The target is a STAS domain-containing protein from Ruegeria: MEINVIQHDGYAQLVVTGRIDSSTAPQFEGALIGQLDGATTSTLVDMTAVDFVSSAGLRVFLMGAKKVKGTAAQMILCAMNDNIRNVFKMSGFDRILSIADSLEDGVGQVSS

The starting binder is a nanobody (VHH): EVQLVESGGGQVETGGSLRLSCQASGSTFSIRYMAWFRQRPGKEREFVATITGSGDGTTYGSSVKGRFTISRDNAKSTVYLQMNSLKPEDTAVYYCYAGLNDGSSWGQGTQVTVSS

Predicted complex (target, then binder):
């Protein structure tokens, strides 16, 4: 799994590549939760290249949502493939998390 | 509770190297992972590197991959950041971060200054 952070004017883009499973979820948590902790700008989680998310991975996104709750900063997930989108839908996490269909839509949401 | 203390910061010329250390104390069994973040002048804090509690998993930010290496000493509850081929844009306050079973902990930060 690879994680790249791109700092933009007004938001951070966290590009995740590969699998978010029980063996990689701790590294993903370190990057995501630390990025959100005390952040004043929103974070866009770019899932274009994510091909698997386990229950451990879903828990990290829940922790992220809790970290930004009540703050001015947002966490927005975007660009999930159909398999990943279905995992979030079947788990009910699409009702808890802010999800955009595409990277472009996600950028529009963190910039507004 | 976990307390983190960074050390090893300082001034170095472009192309030089530094090694940062972060020693954890307190309830260190509750640490699930450790990470380095940095805050460049006028910027938000940004991810640099993370290492799992087992030490088997590492991940790097794109700007430091291939130049920086995160490692740990299990016996000392210490995490290191070896920084090679340093550039002026690496100038920042570097923070140690620990993910805990309940919550998180930040160190105080250590200044790294890379002169041209």
């Amino acid at each position: 799994m690879e994680i790249n952070v791109i700092q933009h004017d007004g938001y951070a883009q966290l590009v995740v590549t590969g699998r978010i499973d029980s063996s990689t979820a701790p590294q993903f948590e370190g990057a995501l939760i630390g990025q959100l902790d005390g952040a004043t700008t929103s974070t866009l989680v770019d899932m274009t290249a994510v091909d698997f998310v386990s229950s451990a991975g879903l828990r990290v996104f829940l922790m992220g949502a809790k970290k930004v709750k009540g703050t001015a900063a947002q966490m927005i997930l975007c660009a999930m493939n159909d398999n990943i989108r279905n995992v979030f839908k079947m788990s009910g996490f699409d009702r808890i998390l802010s999800i955009a269909d595409s990277l472009e839509d996600g950028v529009g949401q963190v910039s507004s | 509770e976990v307390q983190l203390v960074e050390s090893g910061g300082g001034q170095v010329e472009t192309g030089g190297s530094l090694r940062l250390s972060c020693q954890a104390s307190g309830s260190t069994f509750s640490i699930r992972y450790m990470a380095w973040f940095r805050q460049r002048p006028g910027k938000e804090r940004e991810f640099v590197a993370t290492i799992t509690g087992s030490g088997d998993g590492t991940t790097y930010g794109s700007s430091v991959k291939g130049r920086f290496t995160i490692s740990r000493d299990n016996a000392k509850s210490t995490v290191y950041l070896q920084m090679n081929s340093l550039k002026p844009e690496d100038t920042a306050v570097y923070y140690c971060y620990a993910g805990l079973n309940d919550g998180s902990s930040w160190g105080q930060g250590t200044q790294v200054t890379v002169s041209s």

Residues are numbered sequentially along each chain, not by an antibody scheme. All structures are computed, and each change in binding is a prediction model's assessment of the interface rather than a measurement.

The site centres on a target helix spanning Pro26 to Gln35, the loop after it and the N-terminal strand. In the binder's CDR1, Arg32 forms a salt bridge with target Glu29, and Tyr33 rests on target Glu29 and Gly30. Thr50, Thr52 and Thr59 of CDR2 gather around target Gln27, while Tyr97 and Ser104 of CDR3 meet target Asp37. The framework also takes part, with Phe37 and Phe47 lying against the helix and Lys65 pairing with target Glu2.

## Round 1: position 33

Isoleucine in place of Tyr33 is expected to hurt binding greatly. The tyrosine lies against target Glu29 and Gly30, whereas the variant cannot be placed reliably on the target. A flat ring may cover the helix surface at a glycine better than a branched side chain can. The starting design remains the parent, the best design so far and the basis for the next edit.

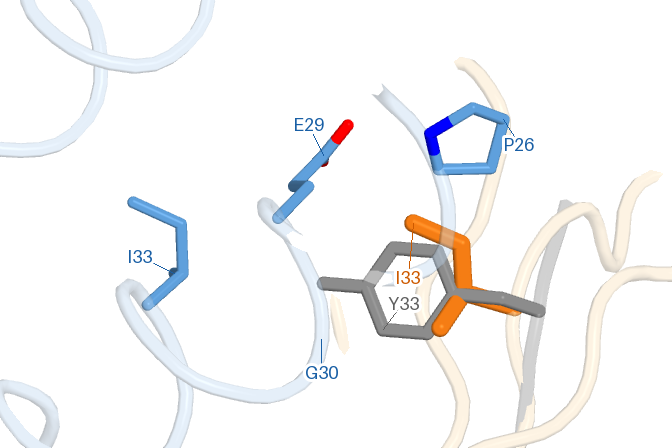
Isoleucine (orange) in place of Tyr33 (gray), laid onto the parent's pose, with target Pro26, Glu29, Gly30 and Ile33 in blue. Each close-up shows one of several predicted models, with close polar atoms joined by dashes; some don't hold up in repeat predictions, and the text doesn't count them.

## Round 2: positions 32 and 59

Histidine in place of Arg32 and methionine in place of Thr59 are together expected to help. The histidine gives up the salt bridge to target Glu29 and finds no lasting partner. The methionine keeps threonine's contacts with target Ile3 and Gln27 and also reaches Met1. The extra nonpolar packing may outweigh the lost charge pair, although this round does not separate the edits. Both are carried forward.

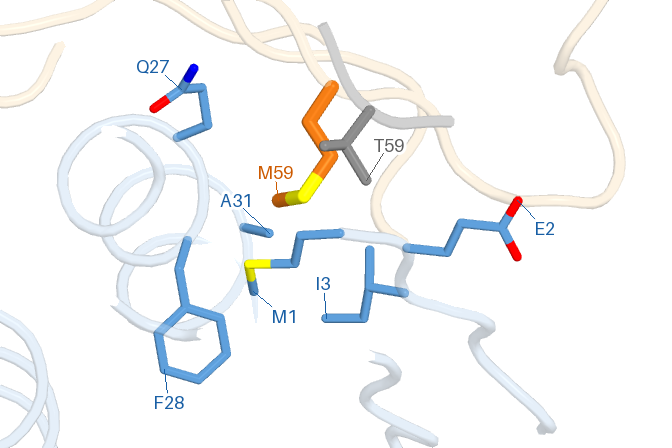
Methionine in place of Thr59, near target Met1, Ile3 and Gln27.

## Round 3: position 104

With arginine in place of Ser104, the expected effect is to hurt binding, and the parent stands. Serine hydrogen-bonds to target Asp37. Arginine makes a salt bridge there, but it also brings a positive charge near target Lys67, and binder Tyr97 loses its hydrogen bond to Asp37. Those costs plausibly exceed the gain.

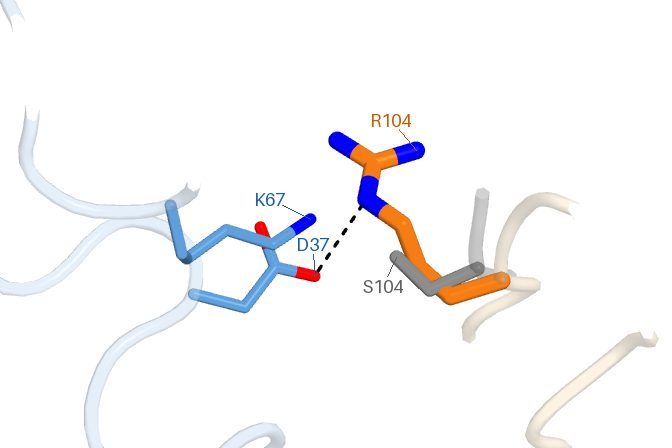
Arginine in place of Ser104, with target Asp37 and Lys67.

## Round 4: position 57

Leucine in place of Gly57 is expected to hurt severely and is dropped. This CDR2 glycine only grazes target Gln27, yet the variant has no dependable binding pose. So slight a contact does not explain the loss; the loop may need glycine's small size or backbone freedom.

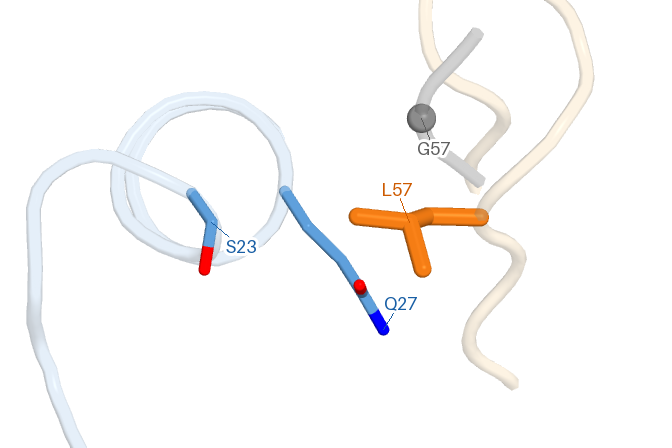
Leucine in place of Gly57, with target Ser23 and Gln27.

## Round 5: position 50

Putting glutamate in place of Thr50 is expected to hurt a great deal. Threonine sits against target Gln27, and with glutamate the prediction settles on no clear arrangement. A likely reason is the cost of burying a longer, charged side chain against the helix without a positive partner. The parent keeps threonine.

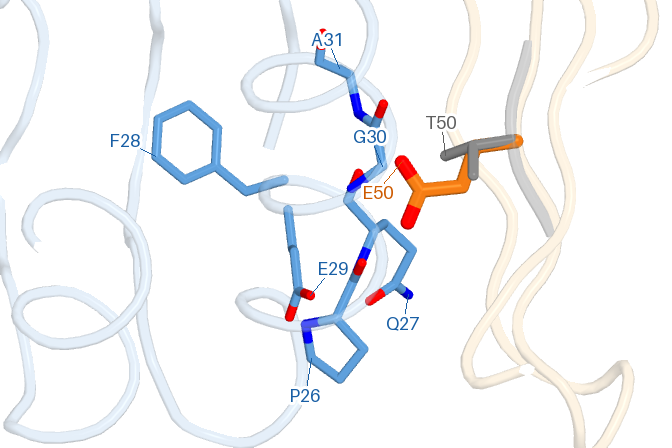
Glutamate in place of Thr50, overlaid on the parent's pose beside target Pro26 through Ala31.

## Round 6: position 32

Arginine in place of His32 is expected to help greatly, and the variant becomes the parent. Where histidine has no stable contact, the long, positively charged arginine restores the salt bridge to target Glu29. Binder Thr50 also gains contact with target Gly30. The design now differs from the start only by Met59, so the methionine accounts for the predicted improvement over the start.

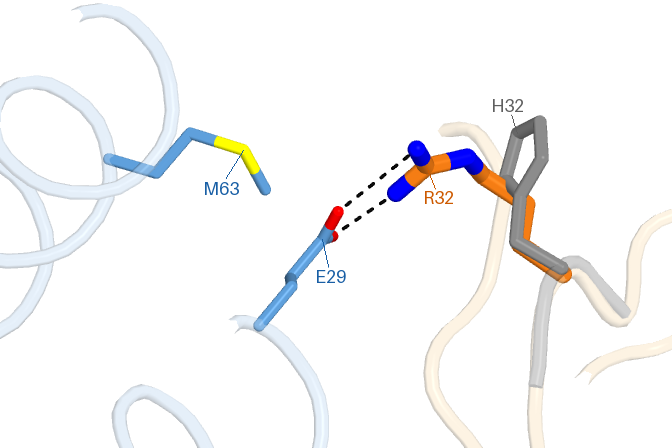
Arginine in place of His32, with target Glu29 and Met63.

## Round 7: positions 50 and 58

Valine in place of Thr50, combined with isoleucine in place of Thr58, is expected to help, and both enter the parent. Valine stays against target Gln27 but loses the contact with Gly30, while position 58 only brushes Gln27 before and after. The contacts do not explain the gain. Both edits remove a hydroxyl and keep a branched shape, which may suit these positions, but neither can be credited alone.

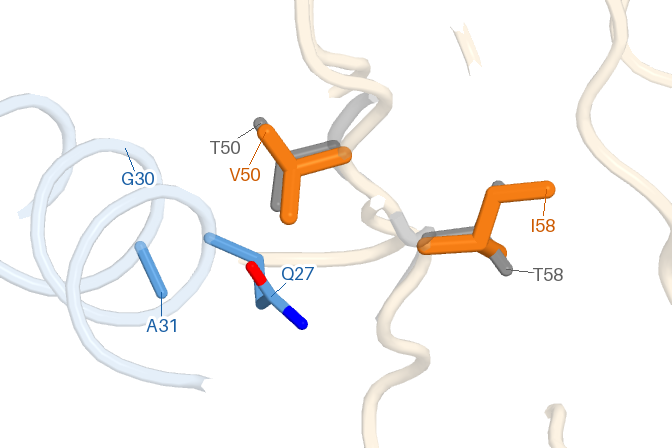
Valine in place of Thr50 and isoleucine in place of Thr58, with target Gln27, Gly30 and Ala31.

## Round 8: positions 52 and 104

Phenylalanine in place of Thr52 and tyrosine in place of Ser104 are expected to hurt badly as a pair. In this parent Thr52 rests on target Pro26, and phenylalanine adds Gln27. The tyrosine trades serine's hydrogen bond to target Asp37 for contact with target Ile33 and Lys67. The lost bond or crowding by either ring could be responsible, and neither edit is kept.

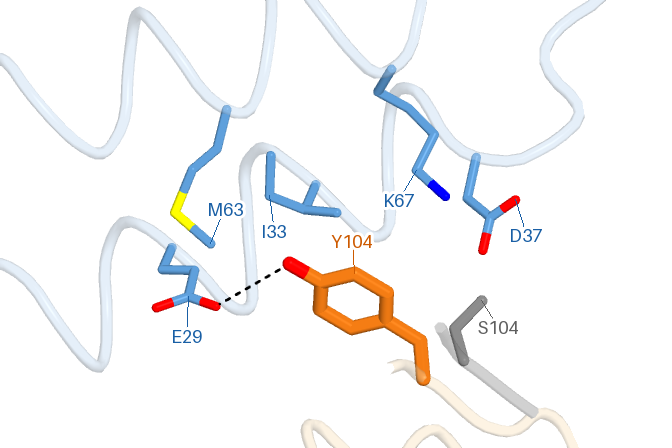
Tyrosine in place of Ser104, near target Ile33, Asp37 and Lys67.

## Round 9: position 97

Glycine in place of Tyr97 is expected to hurt. The tyrosine lies on target Gly34 and Asp37 and hydrogen-bonds to the latter, whereas glycine holds no consistent contact. Binder Ser104 also loses its bond to Asp37, suggesting that the ring helps organize this corner of the interface. Tyrosine stays.

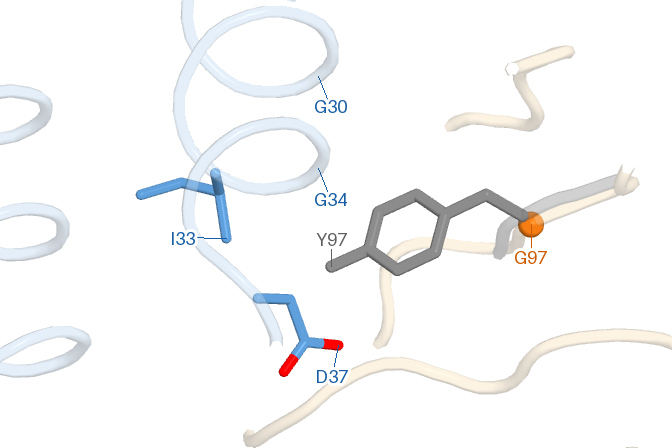
Glycine in place of Tyr97, with target Gly30, Ile33, Gly34 and Asp37.

## Round 10: positions 52 and 59

Pairing leucine in place of Thr52 with tyrosine in place of Met59 is expected to hurt sharply, so the parent is unchanged. The threonine contacts target Pro26, and the methionine target Met1, Ile3 and Gln27, but the variant yields no trustworthy pose for comparison. Either bulkier side chain may fit poorly.

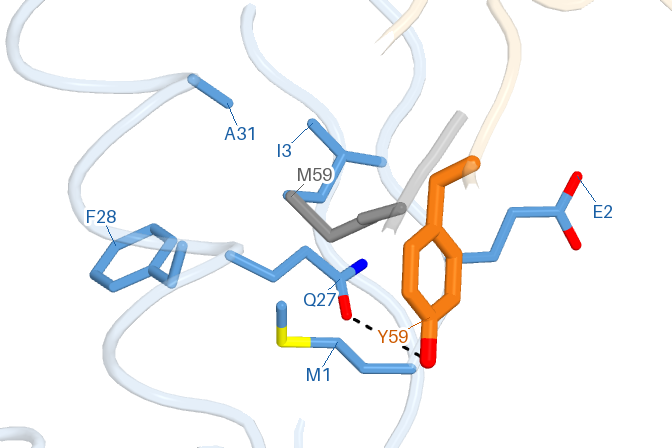
Tyrosine in place of Met59, near target Met1, Ile3 and Gln27.

## Round 11: positions 33 and 59

Phenylalanine in place of Tyr33, with threonine in place of Met59, is expected to hurt, and the pair is set aside. The new ring still covers target Glu29 and Gly30, but threonine falls short of target Met1. Elsewhere, binder Phe47 gains contact with target Ile3, and binder Glu44 loses a backbone hydrogen bond to target Gln7. Given methionine's earlier benefit, its removal is the likelier cause.

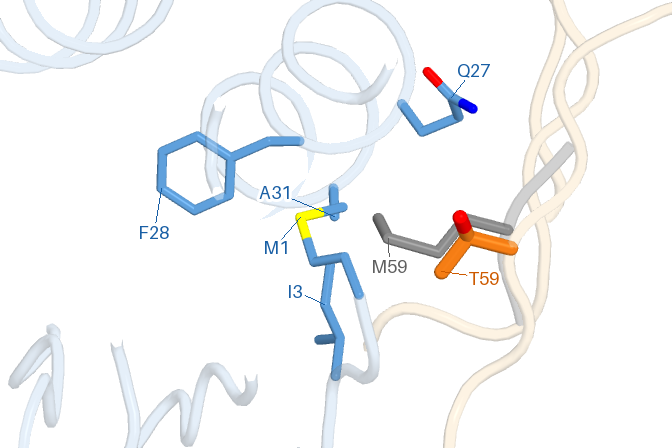
Threonine in place of Met59, near target Met1, Ile3 and Gln27.

## Round 12: positions 32 and 57

Together, tryptophan in place of Arg32 and glutamine in place of Gly57 are expected to hurt greatly, and neither is adopted. No reliable complex emerges. Tryptophan cannot reproduce the salt bridge to target Glu29, and glutamine adds bulk where glycine only skims target Gln27, so either could contribute.

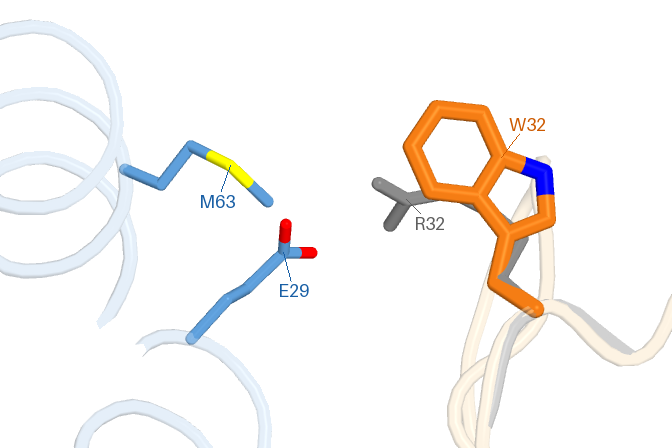
Tryptophan in place of Arg32, laid onto the parent's pose with target Glu29 and Met63.

## Round 13: position 97

Proline in place of Tyr97 is expected to hurt severely and is discarded. The variant's position on the target is uncertain. Like glycine, proline lacks the aromatic ring and hydroxyl that meet target Gly34 and Asp37. It also constrains the backbone and removes an amide hydrogen, which may explain the larger penalty.

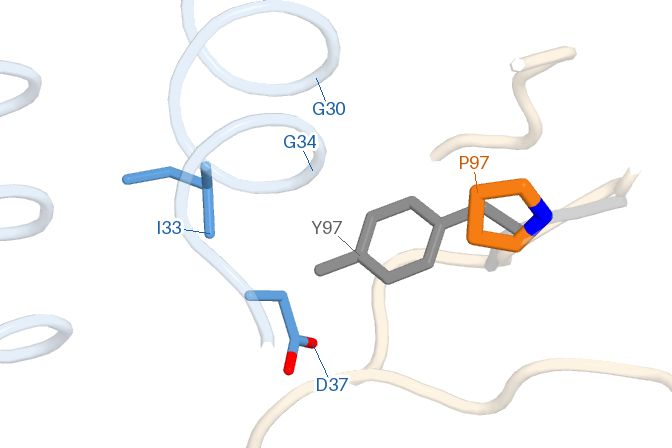
Proline in place of Tyr97, overlaid on the parent's pose near target Gly34 and Asp37.

## Round 14: position 33

On its own, phenylalanine in place of Tyr33 is expected neither to help nor to hurt appreciably, and the parent retains tyrosine. Both rings lie on target Glu29 and Gly30, so the hydroxyl appears dispensable. This also points to the removal of Met59 as the source of the loss in round 11.

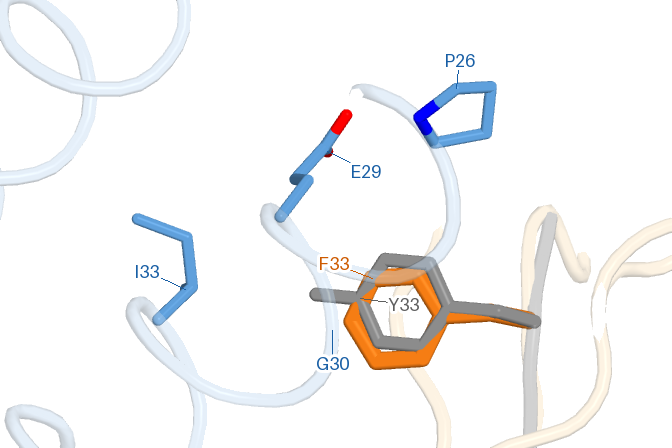
Phenylalanine in place of Tyr33, with target Pro26, Glu29, Gly30 and Ile33.

## Round 15: position 57

Threonine in place of Gly57 is expected to hurt, though less than leucine does. Both glycine and threonine make only marginal contact with target Gln27, which leaves the loss unexplained at the interface. The result again fits a loop that prefers glycine, and the parent keeps it.

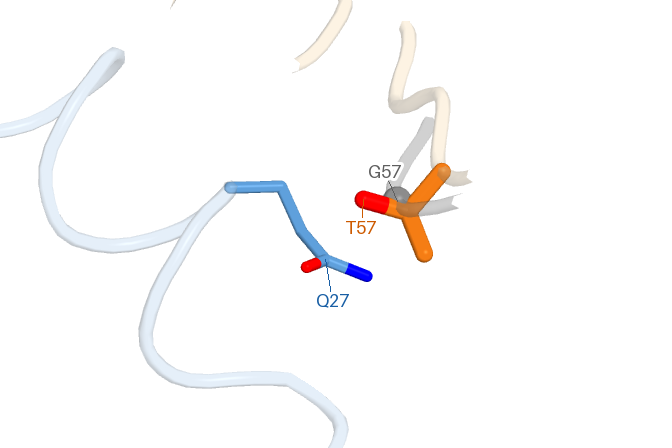
Threonine in place of Gly57, beside target Gln27.

## Round 16: positions 33 and 52

Alanine in place of Tyr33 plus glutamine in place of Thr52 is expected to hurt heavily. Alanine loses target Glu29 and Gly30 and hardly reaches Pro26. Glutamine exchanges threonine's contact with target Pro26 for hydrogen bonds to target Gln27 and the Ser23 backbone, and binder Tyr97 gains contact with target Gly30. However, framework Glu44, Phe47 and Ser62 lose hydrogen bonds to target Gln7, Gln35 and Ile3, respectively. The new bonds apparently cannot offset these losses and the missing ring, and the parent stands.

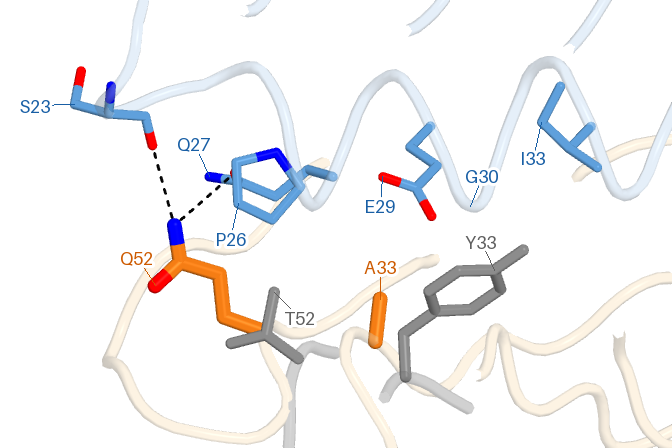
Glutamine in place of Thr52 and alanine in place of Tyr33, near target Ser23, Pro26, Gln27, Glu29 and Gly30.

## Round 17: position 59

Introducing proline in place of Met59 is expected to hurt greatly. Proline keeps the contacts with target Met1, Ile3 and Gln27 and adds Glu2, and binder Glu46, Phe47 and Ser62 make new contacts along the target strand. Yet Ser62 loses its hydrogen bonds to the backbone of target Ile3, and binder Glu44 its backbone bond to target Gln7. Proline may disturb the framework's alignment with that strand. Methionine remains.

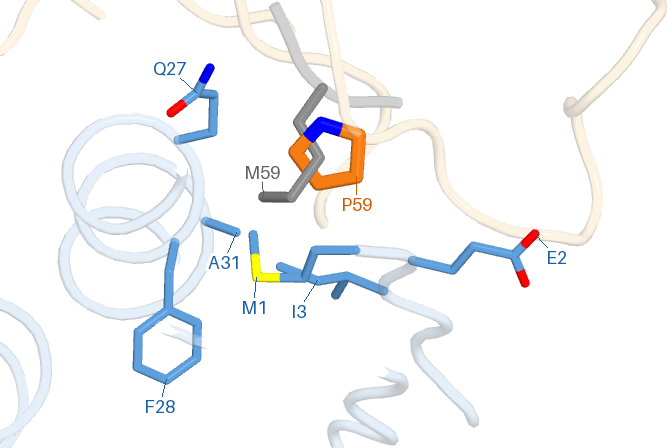
Proline in place of Met59, near target Met1, Glu2, Ile3 and Gln27.

## Round 18: positions 33 and 58

Leucine in place of Tyr33 and valine in place of Ile58 are expected to hurt badly and are not carried forward. The variant has no well-defined pose. Since Ile58 scarcely meets target Gln27, losing the ring over target Glu29 and Gly30 is the more plausible cause, although neither edit is tested alone.

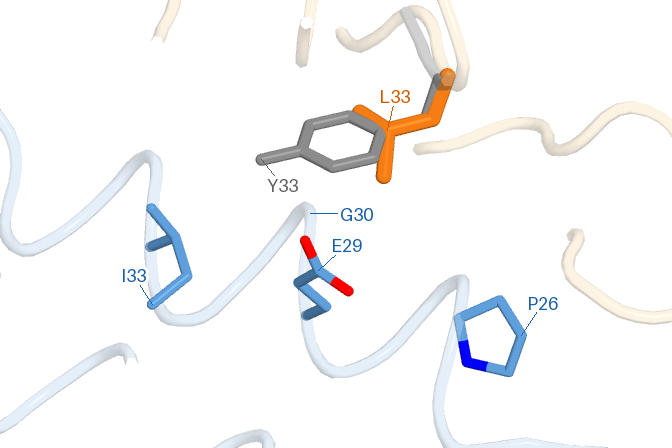
Leucine in place of Tyr33, laid onto the parent's pose near target Glu29 and Gly30.

## Round 19: positions 33 and 57

The combination of glutamine in place of Tyr33 and asparagine in place of Gly57 is expected to hurt severely, leaving the parent as it is. The prediction cannot seat this variant with confidence. It lacks both the ring on target Glu29 and Gly30 and the glycine near target Gln27, and earlier rounds suggest that either loss could matter.

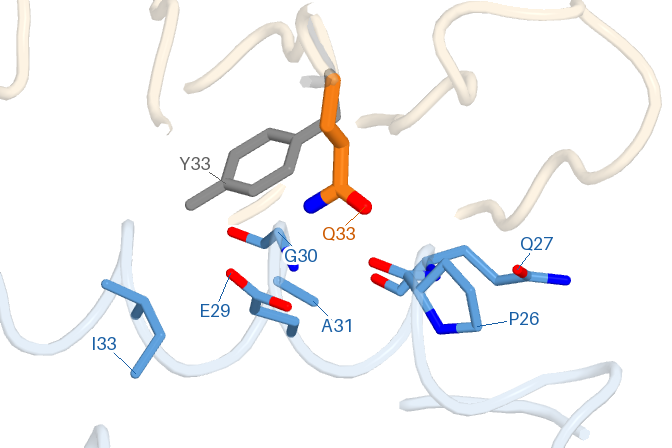
Glutamine in place of Tyr33, overlaid on the parent's pose near target Pro26, Glu29 and Gly30.

## The best design and what the target favors

The best design overall comes from round 7: EVQLVESGGGQVETGGSLRLSCQASGSTFSIRYMAWFRQRPGKEREFVAVITGSGDGIMYGSSVKGRFTISRDNAKSTVYLQMNSLKPEDTAVYYCYAGLNDGSSWGQGTQVTVSS

It carries valine in place of Thr50, isoleucine in place of Thr58 and methionine in place of Thr59. Its interface is modelled with confidence, and it is predicted to bind far better than the start.

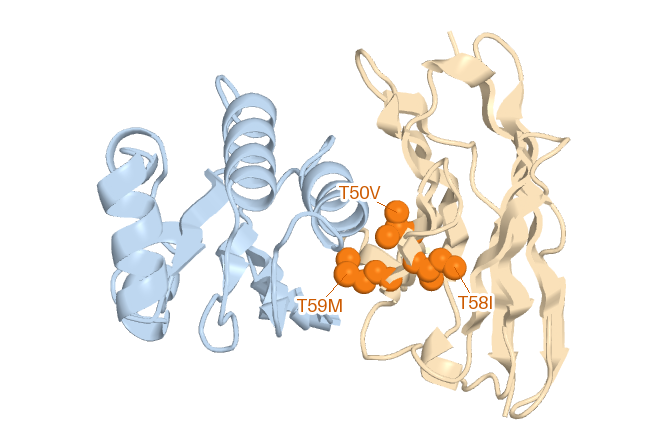
The final complex, with the target pale blue, the binder pale orange and the side chains that differ from the start as orange spheres.

The predictions favor a binder with arginine at 32 to pair with target Glu29, and tyrosine or phenylalanine at 33 to cover the helix at Gly30. They favor Tyr97 and the small, polar Ser104 as hydrogen-bond partners for target Asp37. In CDR2, they prefer a flexible, nonpolar methionine at 59 that reaches target Met1, glycine at 57, and valine at 50 together with isoleucine at 58. The framework completes the modelled interface, with Phe37 and Phe47 on the helix and Glu44, Arg45, Ser62 and Lys65 bonding to the target's N-terminal strand.

The predictions disfavor non-aromatic residues at binder position 33, glutamate at 50, proline at 59 or 97, and arginine at 104, close to target Lys67. Larger residues at 52 also fare poorly, though they appear only alongside other edits. Added contacts bring no predicted gain in the variants that give up existing hydrogen bonds to target Asp37 or the N-terminal strand.